Target, a CMP/dCMP-type deaminase domain-containing protein: MDIFLNNLKKTRLSDEDAKLIQAAKETADKLHLEGIHEVASALRTSKKHIYTGIHTNANVGFADVCGEVAAMCHALAHGEREYEAIVAVWGDGKGRYELLSPCGRCRELIGDFSEETYVIVGSLDEPYKVKVSDLLPLKYHRLSKES

Starting antibody Fv: VH: EVQLVQSGAEVKKPGASVKVSCKASGYTFTSYFMYWVRQAPGQGLEWIGEIEPSNGDANFNEKFKSRATLTVDTSTSTAYLELSSLRSEDTAVYYCARGALKTYWGQGTLVTVSS VL: DIQMTQSPSSLSASVGDRVTITCKASQNIYFLLAWFQQKPGKAPKGLIYSSNQLASGVPSRFSGSGSGTDFTLTISSLQPEDFATYYCQQALGFPYTFGQGTKVEIK

A model of the two together, with the target as the first chain:
Amino acid sequence: MDIFLNNLKKTRLSDEDAKLIQAAKETADKLHLEGIHEVASALRTSKKHIYTGIHTNANVGFADVCGEVAAMCHALAHGEREYEAIVAVWGDGKGRYELLSPCGRCRELIGDFSEETYVIVGSLDEPYKVKVSDLLPLKYHRLSKES
Amino acid sequence: EVQLVQSGAEVKKPGASVKVSCKASGYTFTSYFMYWVRQAPGQGLEWIGEIEPSNGDANFNEKFKSRATLTVDTSTSTAYLELSSLRSEDTAVYYCARGALKTYWGQGTLVTVSS
Amino acid sequence: DIQMTQSPSSLSASVGDRVTITCKASQNIYFLLAWFQQKPGKAPKGLIYSSNQLASGVPSRFSGSGSGTDFTLTISSLQPEDFATYYCQQALGFPYTFGQGTKVEIK
């Protein structure tokens, strides 16, 4: 773990990335329901639009929906498929927040759209961004026709 | 425990260079940015720059960019600040600080520039 | 550069007083503000990160609030060890500028 983290290419945030984190924090506050809706995600598209989503805990864990998946589906519903950056933030509904790394399923899905998409990770006191391809080395790729 | 131990005080003449060291212990050196900050006597704090020890990438306050060099030696867990073309207004205490929470600072290195 | 302006520059207070220090940014810095305490002859010490997150080992009498351009450090009941100079610092963009400091003195 430490060796992998030591070799990770970290990029400092832009102004737009700070806005994105703020959008996720506001979404977590607005939609907070303890035990069910505590993690919000925000993504920025190549057209500079921001779409948000909320994590939903379900009775059966398979049915859980990550905030990142919700945000990506939100953008898709508006016809946008090209994403620049995505972030997830946990909130306790009481003014405390934590920056969250995407789970493995979300890394797969984000990477399926673009391996160049930035994921904002780290801590809220020292956030940084990394390309999603760096979070899922040797990602599975289906064989396409003739290569 | 995390410790940042800096090199001792230095007296320099105008036009010289100084190299301040900051030896880290108690944590994984390459996992955190290292920040450099200075404080002139009786004055506030001024950010000089930062370095990512894992790859040597540095960012600078533009005020210092032409004269400052940040380096690391990962084998000794030591960060270095070199400041060239010293002037009397560069007289200050120079601090290193570990990134992430910024709760760990070196003890400071007084650099005095006088003729 | 993003300018950080603290108020007041200094204040006198007694043990037990509630102390409030403000910090104003020249542009929106969202939540990206830290507070530091510095005693004479010592290195600074981090108190508050991300506007309102208390650093580990810092007493709960310290709190931070604000977002955007206006930020506040509050000490709810001043203790003898709290007489020091306090600095804010923005963490949005280079250079990571500090406020000019607020000296808290014993009355």
């Amino acid at each position: 773990m430490d060796i992998f983290l030591n070799n990770l290419k970290k990029t400092r945030l832009s102004d737009e990335d700070a806005k994105l984190i703020q959008a996720a924090k506001e979404t977590a506050d607005k939609l907070h329901l303890e035990g069910i809706h505590e993690v919000a995600s925000a993504l920025r598209t190549s057209k500079k639009h921001i779409y948000t989503g909320i994590h939903t805990n379900a009775n059966v864990g398979f049915a859980d929906v990550c905030g990142e998946v919700a945000a990506m589906c939100h953008a898709l519903a508006h016809g946008e498929r090209e994403y620049e950056a995505i972030v997830a933030v946990w909130g306790d509904g009481k003014g405390r927040y934590e920056l969250l790394s995407p789970c493995g399923r979300c890394r797969e899905l984000i990477g399926d759209f673009s391996e160049e998409t930035y994921v904002i990770v780290g801590s809220l006191d020292e956030p940084y961004k990394v390309k999603v391809s760096d979070l899922l080395p040797l990602k599975y790729h289906r064989l396409s026709k003739e290569s | 425990e995390v410790q940042l131990v800096q090199s001792g005080a230095e007296v320099k003449k105008p036009g010289a260079s100084v190299k301040v060291s900051c030896k880290a212990s108690g944590y994984t050196f390459t996992s955190y940015f290292m920040y450099w900050v200075r404080q002139a006597p009786g004055q506030g704090l001024e950010w000089i720059g930062e370095i990512e020890p894992s790859n040597g990438d540095a960012n600078f306050n533009e005020k210092f960019k032409s004269r400052a060099t940040l380096t690391v030696d990962t084998s000794t867990s030591t960060a270095y600040l070199e400041l060239s073309s010293l002037r009397s207004e560069d007289t200050a205490v120079y601090y290193c600080a570990r990134g992430a929470l910024k709760t760990y600072w070196g003890q400071g290195t007084l650099v005095t520039v006088s003729s | 550069d993003i300018q950080m302006t603290q108020s007041p520059s200094s204040l006198s207070a007694s043990v037990g007083d509630r102390v409030t220090i403000t910090c104003k940014a020249s542009q929106n810095i969202y939540f990206l503000l830290a507070w530091f305490q510095q005693k004479p002859g010592k290195a600074p010490k981090g108190l508050i990160y991300s506007s309102n997150q208390l650093a580990s080992g810092v007493p709960s009498r310290f709190s931070g609030s604000g977002s955007g351009t206006d930020f506040t450090l509050t000490i709810s009941s001043l203790q003898p060890e709290d007489f020091a100079t306090y600095y804010c610092q923005q963490a949005l963009g280079f250079p990571y500028t500090f406020g000019q400091g607020t000296k808290v003195e014993i009355k």

Binder residues carry H: or L: for the heavy or light chain, and target residues have no prefix. Numbering runs sequentially along each chain, without an antibody scheme. All structures and binding outcomes here are computed predictions, and none comes from an experiment.

The site includes a loop running through K10 and R12, a helical face from D15 to K25, a patch at G95 to Y97, and the stretch from L124 to P127. The heavy chain initially takes the polar side, around N6, K9, K10, R12, D125 and E126. The light chain lies against the helix and L124, reaching over to G95.

Round 1 tries H:L101Y/L:F31M. H:L101 in CDR-H3 rests against D125 and hydrogen-bonds to it through its own backbone, while L:F31 in CDR-L1 sits on I21 and L124. Binding by this variant is predicted to trail that of the parent, meaning the best design so far. It has no reliable modelled placement, so its contacts are unknown. Tyrosine might crowd D125, or flexible methionine might cover the hydrophobic patch less well than a ring.

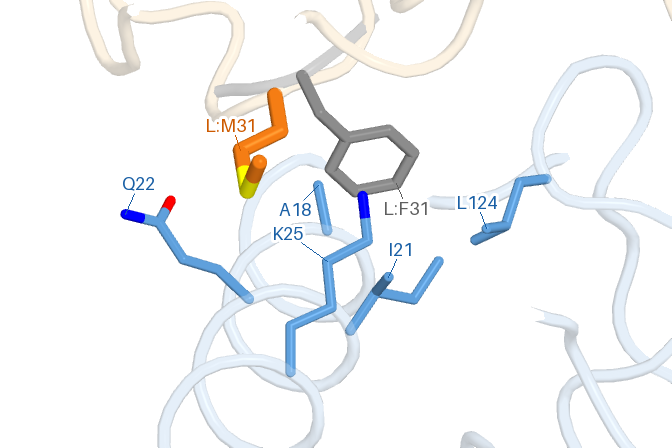
L:F31M near I21 and L124, with the old side chain gray, the new one orange and target residues blue. Here and below, any dashes link polar atoms that lie close in one sampled model; the text counts only contacts that most of the models share.

Round 2 tries H:A100M/L:F31I. The H:A100 backbone hydrogen-bonds to E126, and L:F31 covers I21 and L124. In this mutant, predicted target binding is diminished. The pose is uncertain, but a longer side chain could disturb CDR-H3, and isoleucine keeps the hydrophobicity of phenylalanine without its flat shape. Either could be responsible.

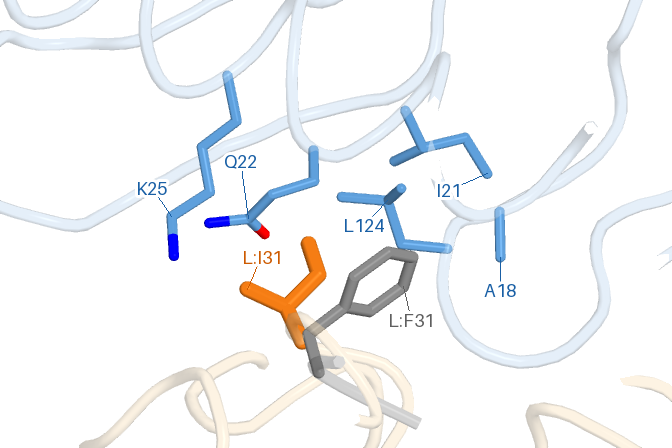
L:F31I among target residues A18, I21, Q22, K25 and L124.

Round 3 is H:D57A/L:Y30T. H:D57 in CDR-H2 forms a salt bridge with K9, and L:Y30 in CDR-L1 lies on A18 and K19. The prediction marks this as probably a worse binder than the parent. No dependable pose emerges. Alanine cannot keep the salt bridge and threonine offers the helix less nonpolar surface, but their effects cannot be separated.

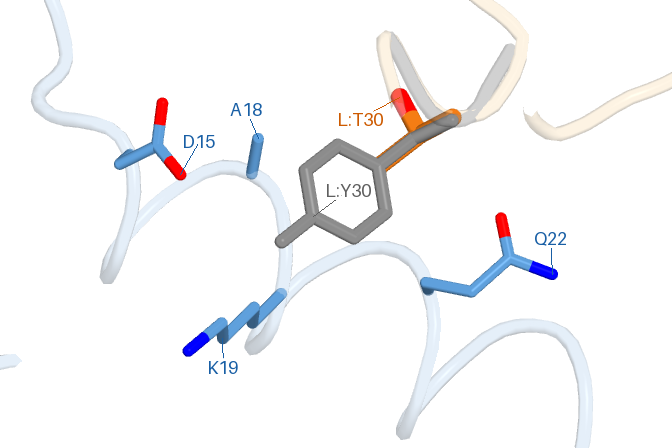
L:Y30T near A18 and K19, with the variant laid onto the parent's pose.

Round 4 is H:E50S/L:L32R. H:E50 in CDR-H2 pairs with the charge of R12, while L:L32 in CDR-L1 only grazes A18 and L124. Together the replacements make predicted binding weaker. The geometry is unresolved, though chemistry suggests two costs: R12 loses its counter-charge, and a bulky cation arrives beside nonpolar target residues.

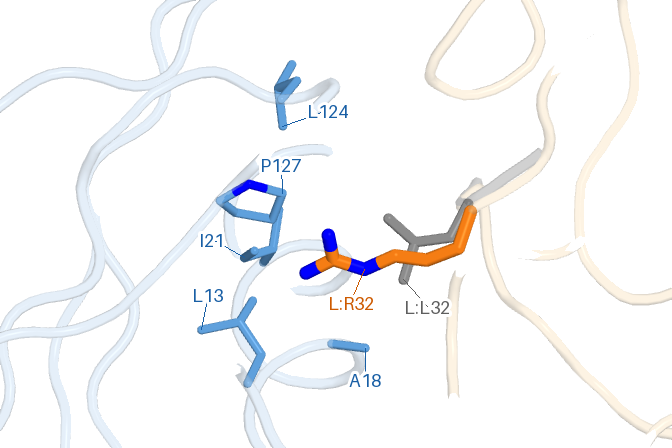
L:L32R superimposed on the parent's pose, near L13, A18, I21, L124 and P127.

Round 5 tests H:S31D/H:N59I. H:S31 in CDR-H1 hydrogen-bonds to N6 and, through its backbone, to K10. H:N59 in CDR-H2 makes glancing contact with R12. Computed binding falls behind the parent's. With no trustworthy arrangement of the complex, contacts do not explain the loss.

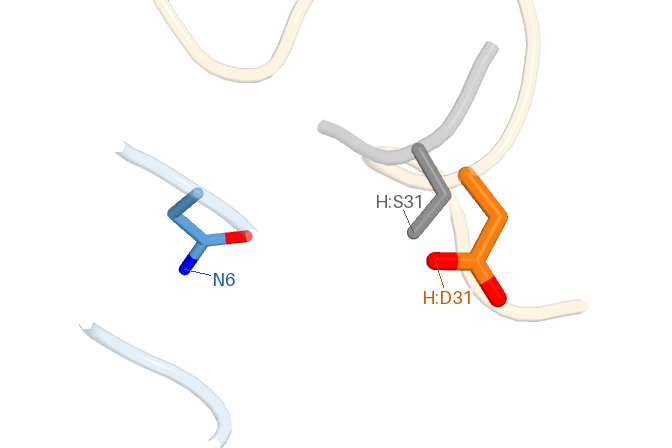
H:S31D beside target residue N6.

Round 6 tests L:F31T alone, replacing the ring that rests on I21 and L124. The mutant's predicted binding is reduced. Although its placement is uncertain, the loss belongs to this one replacement. The likely reason is that small, polar threonine cannot cover those aliphatic side chains as phenylalanine does. A preference for the ring would also fit the methionine and isoleucine variants.

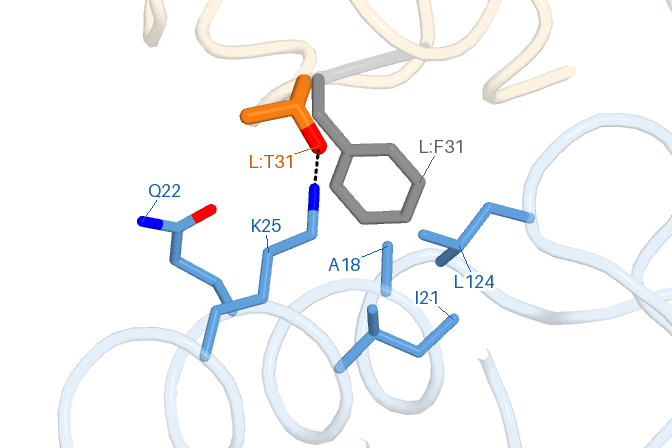
L:F31T facing I21, L124 and neighbouring target helix residues.

Round 7 brings H:F33I/L:L92M. H:F33 in CDR-H1 leans on R12, and L:L92 in CDR-L3 leans on D15. This is predicted to be a poorer binder than the parent. The model cannot place it with confidence. Losing an aromatic face beside arginine may matter, as may the extra flexibility of methionine.

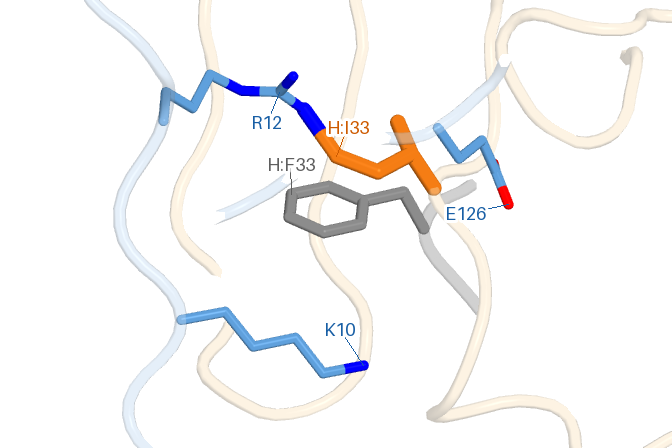
H:F33I with target residues K10, R12 and E126.

Round 8 brings H:Y35I/L:F31S. H:Y35 in CDR-H1 hydrogen-bonds to R12 and E126, and L:F31 contacts I21 and L124. The pair weakens modelled binding. New contacts cannot be read reliably, but isoleucine has no hydroxyl for those bonds, and serine probably shares threonine's shortcoming on the hydrophobic patch.

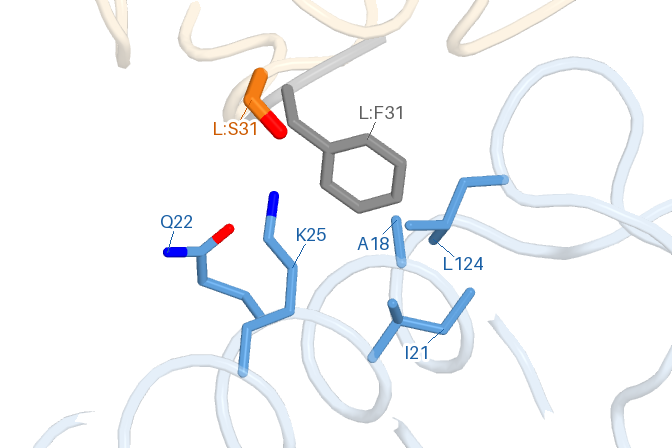
L:F31S near I21 and L124, overlaid on the parent's pose.

Round 9 tries H:E50D/L:L92Y, changing the salt-bridge partner of R12 and the leucine against D15. Binding by the variant is expected to fall short of the parent's, so the starting design still stands. The pose is again unsettled. Aspartate keeps the charge but may be too short to reach R12, or tyrosine may be too bulky beside D15.

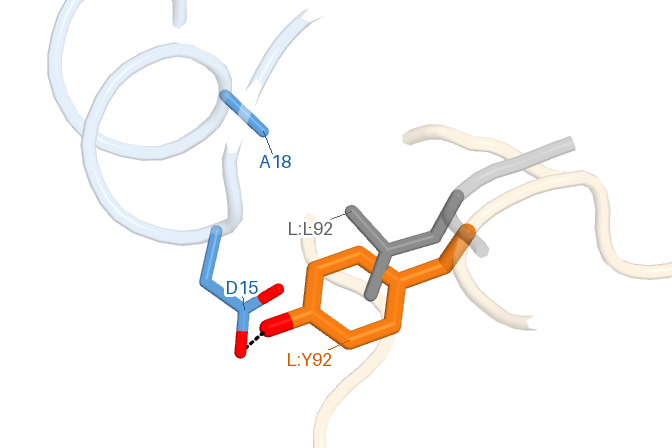
L:L92Y beside target residues D15 and A18.

Round 10 tries L:Y30V/L:N52D. L:Y30 lies on A18 and K19, and L:N52 in CDR-L2 hydrogen-bonds to the G95 backbone. In this mutant, predicted binding is greatly enhanced, and it becomes the parent.

L:V30 keeps the contacts with A18 and K19, while L:D52 gives up G95 and just brushes K25. Elsewhere, H:E52 gains a salt bridge with K10 and L:F31 extends onto A18. The contact of H:T30 with N6, the H:S31 backbone bond to K10 and the H:D57 bridge to K9 disappear. Compact valine may let the helix settle better, and aspartate may benefit from the nearby lysine, but neither can be credited alone.

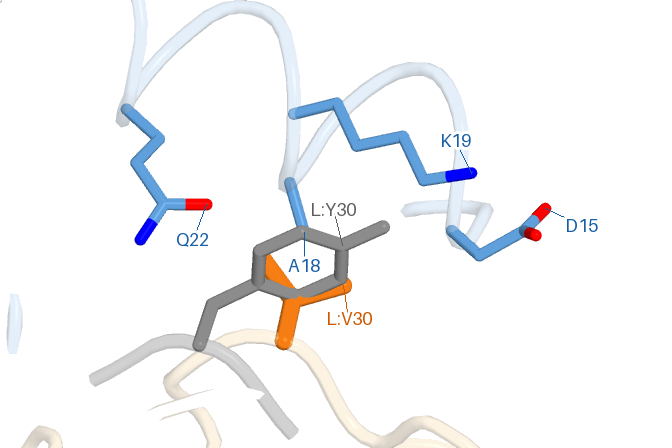
L:Y30V with target residues D15, A18, K19 and Q22.

Round 11 is H:S54A/L:V30Y. In the parent, H:S54 in CDR-H2 rests on N6, and L:V30 on A18 and K19. The variant comes out as a much worse predicted binder. H:A54 only skims target residues L5 and N6, while the restored tyrosine contacts D15, A18 and K19. Touching more of the helix evidently need not help. The ring may hold the light chain in a less favorable position, although the serine replacement could also contribute.

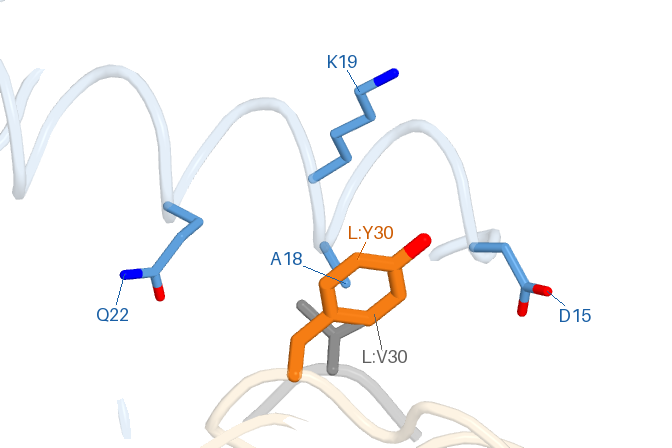
L:V30Y with target residues D15, A18, K19 and Q22.

Round 12 is H:E52L/L:V30F. H:E52 in CDR-H2 lies against K10 and forms a salt bridge with it, and L:V30 touches A18 and K19. These replacements make predicted binding far weaker. No convincing pose results. Leucine cannot pair with lysine's charge, and the outcome also fits the idea that an aromatic ring is too large at L:30.

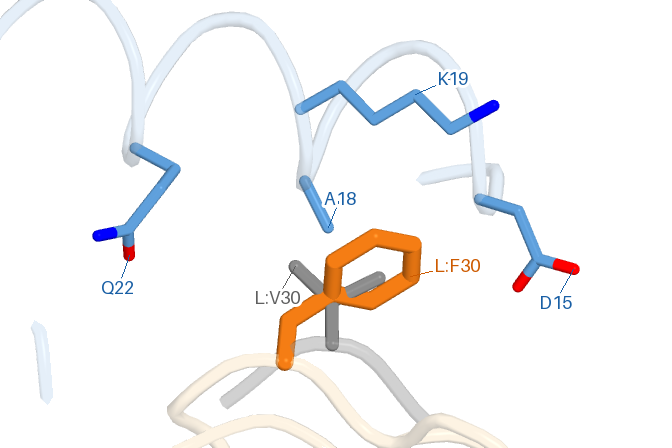
L:V30F alongside D15, A18, K19 and Q22 of the target helix.

Round 13 tests L:G93Y, at a CDR-L3 glycine with no consistent target contact. Binding by this variant is predicted to surpass the parent's, and the replacement is carried forward. The tyrosine makes only marginal contact with D15, but H:L101 regains its packing against D125 and L:V30 reaches Q22. So little direct contact hardly explains the gain. Replacing flexible glycine may instead steady the loop and adjust how the Fv sits.

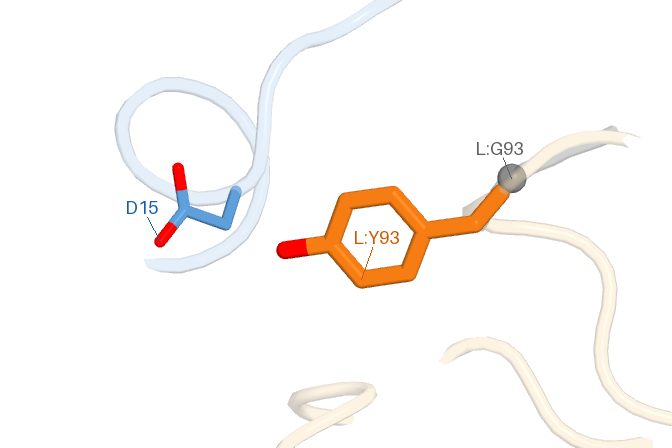
L:G93Y near target residue D15.

Round 14 tests H:S54A/L:F94L. H:S54 touches N6, and L:F94 in CDR-L3 lies against R12. The mutant's computed binding is improved, and both replacements are kept.

H:A54 has no persistent target contact, while L:L94 stays against R12. H:S31 recovers its backbone bond to K10, H:T103 now touches and hydrogen-bonds to D125, and H:E52 loses its hold on K10. The smaller leucine may permit a shift that favors CDR-H3, though its effect is not isolated. Since H:S54A is tolerated here, L:V30Y looks the likelier cause of the loss in round 11, allowing for the different parent.

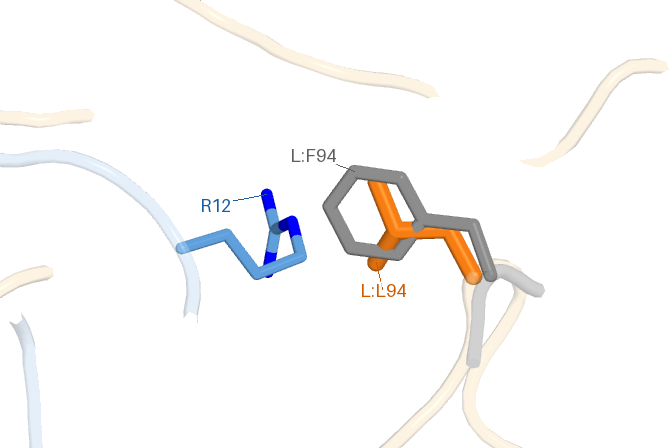
L:F94L beside target residue R12.

The best design overall carries H:S54A/L:Y30V/L:N52D/L:G93Y/L:F94L. It is predicted to bind far better than the start, and its interface is modelled with confidence.

Final sequence: VH: EVQLVQSGAEVKKPGASVKVSCKASGYTFTSYFMYWVRQAPGQGLEWIGEIEPANGDANFNEKFKSRATLTVDTSTSTAYLELSSLRSEDTAVYYCARGALKTYWGQGTLVTVSS VL: DIQMTQSPSSLSASVGDRVTITCKASQNIVFLLAWFQQKPGKAPKGLIYSSDQLASGVPSRFSGSGSGTDFTLTISSLQPEDFATYYCQQALYLPYTFGQGTKVEIK

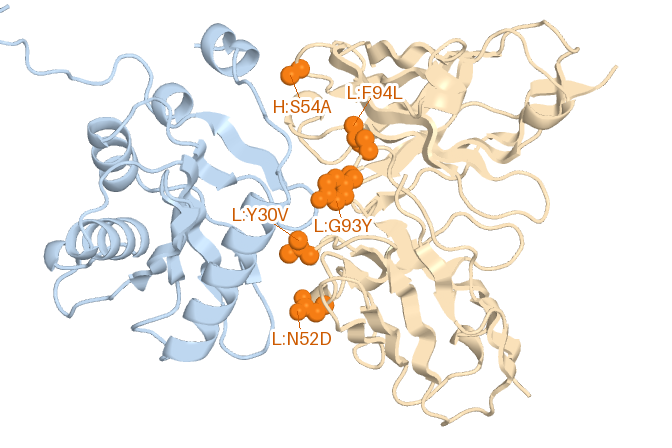
The whole final complex, with the target pale blue, the binder pale orange and side chains that differ from the start as orange spheres.

Along the target helix, the predictions favor a compact hydrophobic residue next to an aromatic one: L:V30 against D15, A18 and K19, and L:F31 across A18, I21 and L124. Threonine at L:31 lowers predicted binding by itself. Methionine, isoleucine or serine there, and threonine or aromatics at L:30, also look best avoided, though those replacements all come in pairs. Nearby, the favored design keeps L:L92 on D15, and tyrosine is preferred to glycine at L:93.

Around R12, the predictions favor a glutamate salt bridge from H:E50, supported by packing from L:L94 and a hydrogen bond from L:Y96. Both paired variants that shorten or neutralize H:E50 fare worse. D125 and E126 are held largely by the backbones of H:F33, H:A100 and H:L101, helped by H:T103 and L:Y49, so preserving loop shape looks safer than adding bulk to CDR-H3.

In CDR-L2, the favored arrangement is polar. Acidic L:D52 forms a salt bridge with K25 in the final model, L:S50 hydrogen-bonds to the L124 backbone, L:Q53 to the backbones of G95 and Y97, and the L:L54 backbone to R96. The contacts with N6 and the salt bridges to K9 and K10 appear dispensable, since the best predicted binder does without them.